Side-chain swaps in a minibinder against sigma-70

Our target is the RNA polymerase sigma-70 factor from Oceanicaulis.

Here is the target sequence: MSQDLERALDGYLAASARAGDRRAFGALAGRWTPRLSAFAWRLMGDADGVDEAVQDAWVEILRDLPRLRDVDAFPAFAFRIVQRRCARLIRQRQSGRRLKAGVEAEPPPEAPDMDRSLDAQRIRTAMRDLPPEQHAALWLYHIQGLTVAEIAAALDVPTGTIKTRLMHARRKIAAQLQGGSDE

And here is the starting binder: SKKKKTKEEDEEEVEEFLKTPAGKYAREILRLIKKDPKLVGKVKEVGNPLLMIFLKFELPGNKEIYDLLFN

Folding the sequences together gives this model.
């Protein structure tokens, strides 16, 4: 499959939407919502908050898209808005009325397909155990196919920081696959 | 005088379009589908009217791709 075509179509739709093409905006939202939802899911850990974060992000994207000077930056622009929306919702929940930190986070849903493989389970566990910044960088790089420069823009950090996060994430995953550090 | 505008209107429209950021991506889309016609299905799924007009003017030498897009 050509990731290049997907990027070109998204760039076309984003540029057209920025210029006021409402059909292009709808198509862009249809194509990007699954990606933004998957990203928000990782940040939120809660399916209910994901839909709200992504819907709020689209309102902000629509408002701010005319200010985006470089349409090639749309992926980083969109992921950054989602990250901010998720952070806001998490902050609102942390100021809630109960022992939020004392109650362990509910485990994320299991992946449906590869539960039977021990290696697949170890990879999923290693990814969940990554610090959030390393997990986000790894997912954007390997699953979304963003370049280091695009990830740096999405997370608003220097490219050297992204390279370091990817290196540490790969080391931790490799260690888990070797299975030697447990006891 | 007489209005035989089709050619000049088309060229002007394409020139204006190519100056926009959308035009940059449309040229890239054209290059990619020429290399791999199987990708046409995704372009048709998007179906953006201005993109399809652009492709209509830029695919005169490939009737197969043209027919797939405008079928």

Nothing is measured in a lab; every structure and every effect we discuss is computed.

We begin with Y25→N. Y25, in the binder's second helix, lies against target A8, G11, Y12, V71 and D72, and hydrogen-bonds to D72. In this binder, the swap is predicted to reduce binding. Asparagine keeps the hydrogen bond but gives up the packing on V71 and D72, so the ring's broad surface probably matters too.

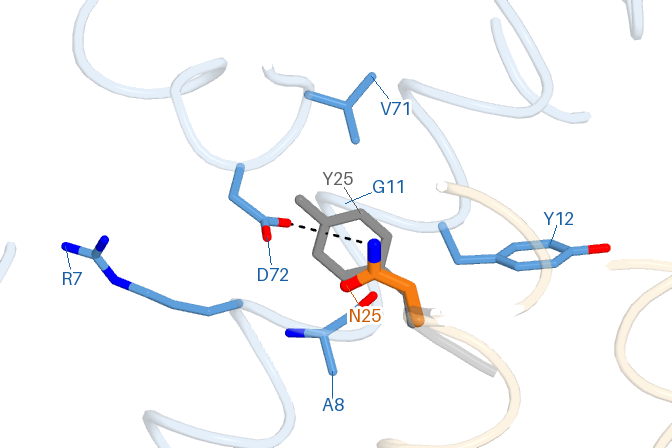
Y25→N near target A8, G11, Y12, V71 and D72, with the old side chain gray, the new one orange and target residues blue. The close-ups each come from a single predicted structure, whose polar contacts are dashed; the text follows the consensus of the predictions, so the two can differ.

Further along that helix, L32 rests on target D4 and L5. L32→A: no predicted change in binding. Alanine still reaches L5, and although D4 and some neighboring contacts drop away, the long side chain seems dispensable. We keep the starting design.

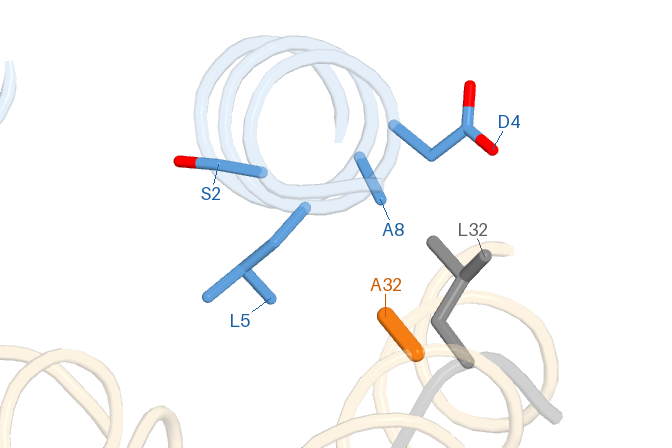
L32→A beside target S2, D4, L5 and A8.

Now take P49, which opens the binder's fourth helix and only grazes target R23. P49→I may render the binder, relative to the running best, far less potent at binding the target. Isoleucine meets target Y12, the binder shifts, and its K42 loses a salt bridge to target E6. Proline's rigid ring may be setting the local backbone shape.

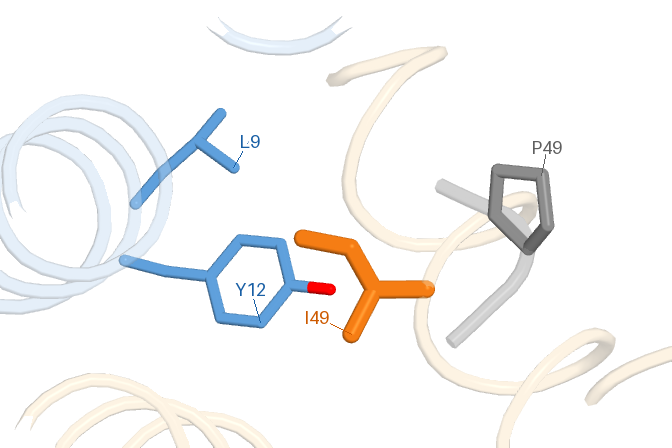
P49→I near target L9 and Y12, with the old binder laid onto the new pose.

Next door is N48→R. This binder loop residue packs against target Y12 and hydrogen-bonds to it. Here the swap is expected to reduce binding. Arginine finds no stable partner, and binder L51 loses its backbone hydrogen bond to Y12. A short polar side chain appears to suit this spot better than a long charged one.

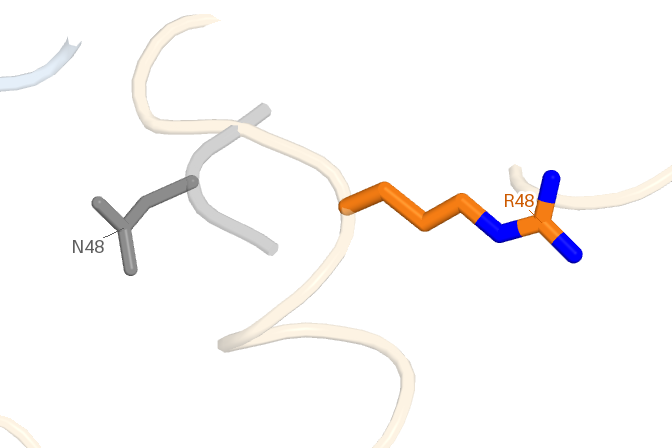
N48→R, with the old binder laid onto the new pose and no target residue close enough to draw.

Back to binder Y25, with its ring spanning from target Y12 to D72. Y25→T: a far worse binder, by prediction. The mutant cannot be placed on the target with any confidence, so we have no contacts to read. Threonine is short and branches next to the backbone, which plausibly costs both reach and helix stability.

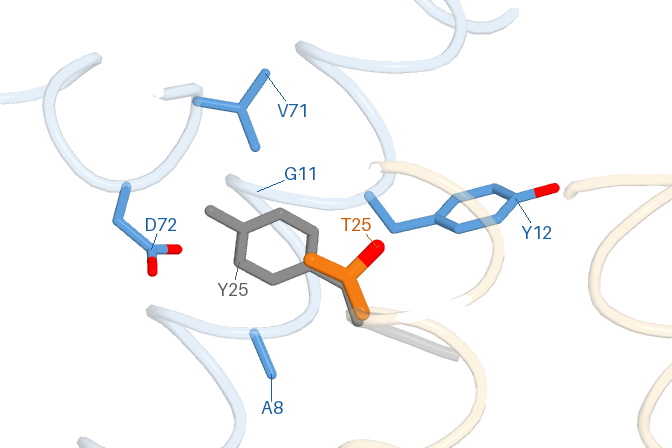
Y25→T with target A8, G11, Y12, V71 and D72.

What about leucine in place of that same ring? Y25→L may leave the binder less potent at binding the target than the running best. Leucine touches target G11 and Y12 but lets go of A8, V71 and D72. Together, these mutants suggest that tyrosine supplies a combination of surface, length and hydrogen bonding that the smaller residues cannot.

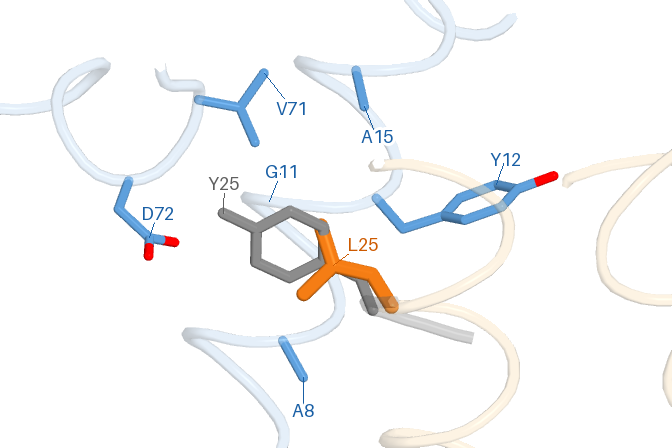
Y25→L among target A8, G11, Y12, A15, V71 and D72.

We turn to I53→A in the binder's fourth helix, where isoleucine has no lasting contact with the target. In this binder, the swap is predicted to boost binding. Alanine makes no lasting contact either, so the contacts don't explain it; perhaps the smaller residue lets the binder's helices settle differently. This mutant becomes the running best.

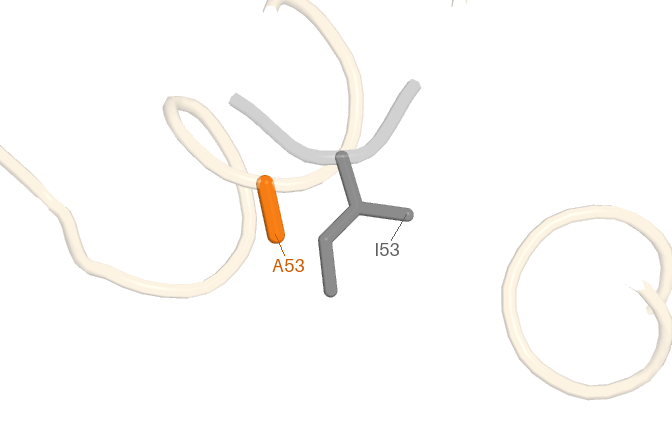
I53→A, with no target residue close enough to draw.

In the binder's third helix, V43 sits against target L5. V43→L: a worse binder in the modelling. Leucine leaves L5 and merely brushes L9, and binder N48 loses a hydrogen bond it makes to target D21 in the running best. Both side chains are greasy, so the likely issue is shape.

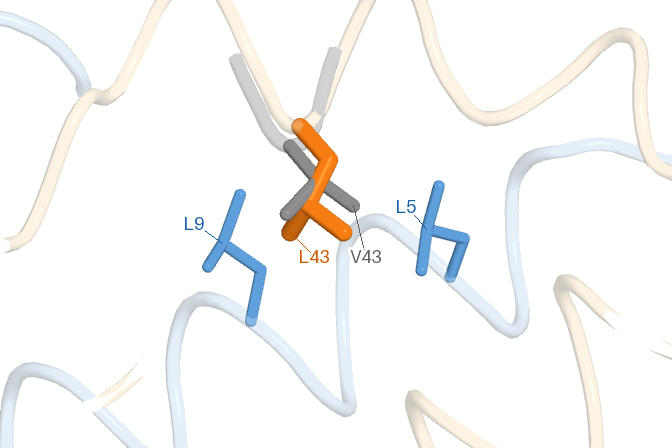
V43→L beside target L5 and L9.

We return to binder P49, which in the running best packs against target R23. P49→D may render the binder less potent at binding the target. Despite its opposite charge, aspartate hardly reaches R23, and a salt bridge gained between binder K24 and target D72 does not compensate. As with isoleucine, losing proline's backbone constraint is a plausible cause.

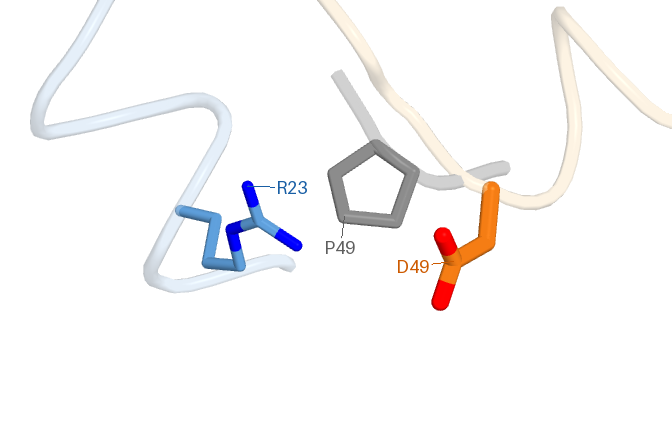
P49→D next to target R23.

Now V46→I, in the third helix, where the binder's valine covers target L9 and L13. The swap is not expected to alter binding. Isoleucine holds both leucines and also reaches target R31. There seems to be room for the extra carbon but little reward, and valine stays.

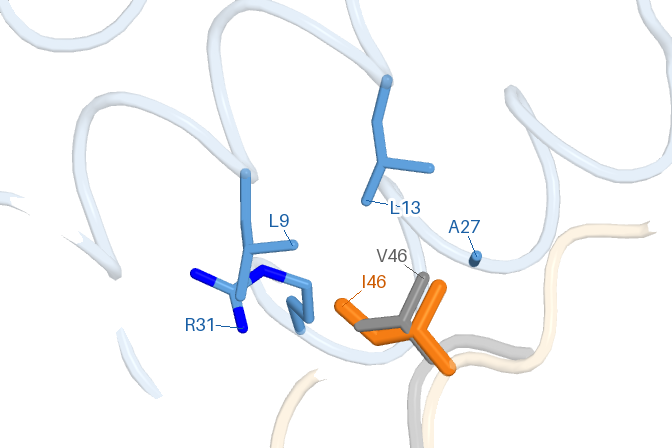
V46→I with target L9, L13, A27 and R31.

L51, in the binder's fourth helix, packs on target Y12 and hydrogen-bonds to it through the backbone. L51→H: a much worse predicted binder. Histidine loses its hold on the target, binder M-free contacts from F17 and the N48 hydrogen bond to Y12 go too, and P49 and L50 meet Y12 instead. A polar ring apparently disrupts the pocket around that tyrosine.

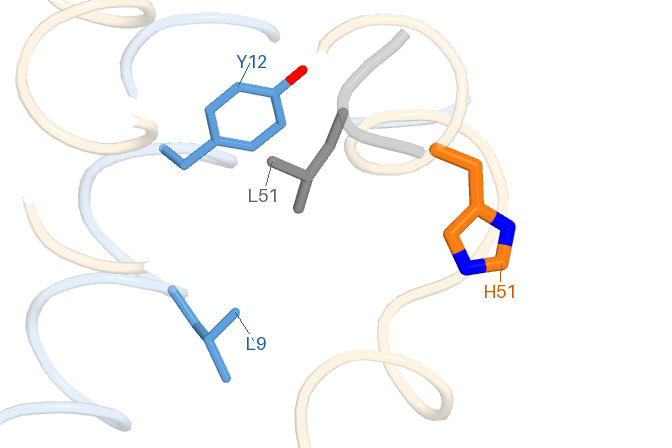
L51→H near target L9 and Y12.

Suppose the same leucine, with its packing and backbone bond to Y12, becomes its isomer. L51→I may render the binder, relative to the running best, far less potent at binding the target. Isoleucine still touches Y12, but the backbone bond disappears, as does the bond from binder N48 to target D21. Hydrophobicity alone seems insufficient: both replacements lose a hydrogen bond that leucine's shape may help position.

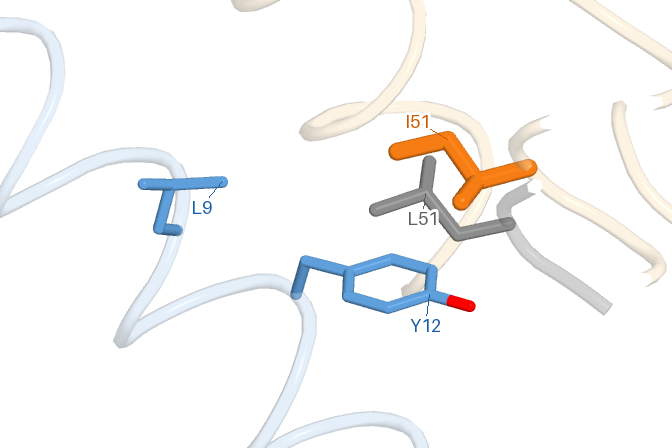
L51→I near target L9 and Y12.

Next is D36→N, in a binder loop that only skims target M1. In this binder, the swap is predicted to leave binding unchanged. Asparagine skims M1 just as lightly, although binder F17 slips off target Y12. The charge at this edge appears unimportant, and we retain aspartate.

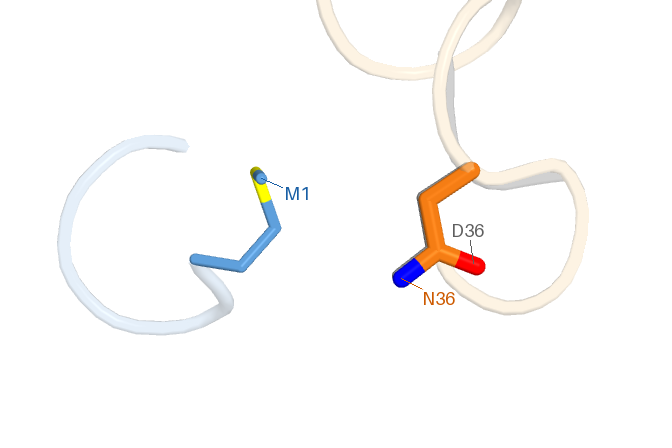
D36→N beside target M1.

Nearby, in the third helix, binder L39 lies on target M1, S2 and L5. L39→Y: no computed change in binding. Tyrosine touches the same residues, while the binder loses packing between its I29 and target L5, and between its K42 and target E6. The end of the target chain probably leaves space for a ring, but we keep leucine.

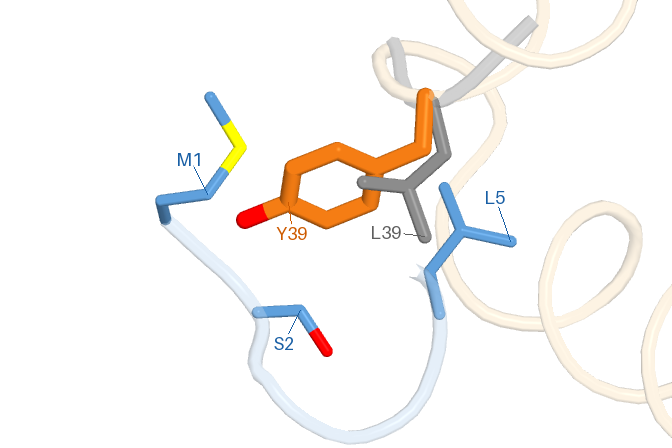
L39→Y against target M1, S2 and L5.

Over in the binder's first helix, F17 leans on target Y12. F17→M may make the binder more potent at binding the target than the running best. Methionine has the same partner, so the contacts offer no clear explanation; its flexible chain might fit around Y12 more comfortably than a rigid ring. We carry this swap forward.

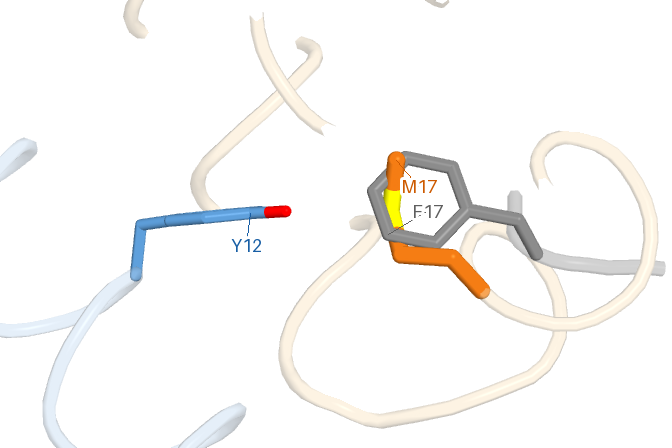
F17→M beside target Y12.

That gives us the best design overall, with I53→A and F17→M. Its interface is modelled with confidence, and it is predicted to bind far better than the starting binder.

Here is its sequence: SKKKKTKEEDEEEVEEMLKTPAGKYAREILRLIKKDPKLVGKVKEVGNPLLMAFLKFELPGNKEIYDLLFN

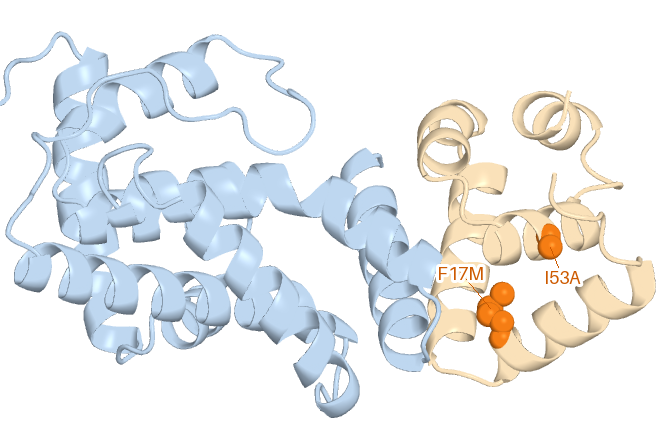
The final complex, with the target pale blue, the binder pale orange and the side chains that differ from the start as orange spheres.

So what does this target want? The predictions favor a close-fitting pocket around target Y12, built from binder M17, A22, Y25, A26, I29, N48 and L51. They favor tyrosine at 25, reaching to target D72, asparagine at 48, bonding to target Y12 and D21, proline at 49 and leucine at 51. Methionine is preferred to phenylalanine at 17, and alanine to isoleucine at 53, away from the contact surface.

Beside that pocket, target L5, L9 and L13 take hydrophobic side chains from binder I29, V43 and V46, with valine preferred to leucine at 43. Binder K24 and K42 pair with target D72 and E6, though neither lysine is swapped here. Binder positions 32, 36, 39 and 46 tolerate the swaps tried. What the predictions tell us to avoid is shrinking Y25, putting a long charged residue at 48, giving up the proline at 49, or changing the shape of L51, even to another hydrophobic residue.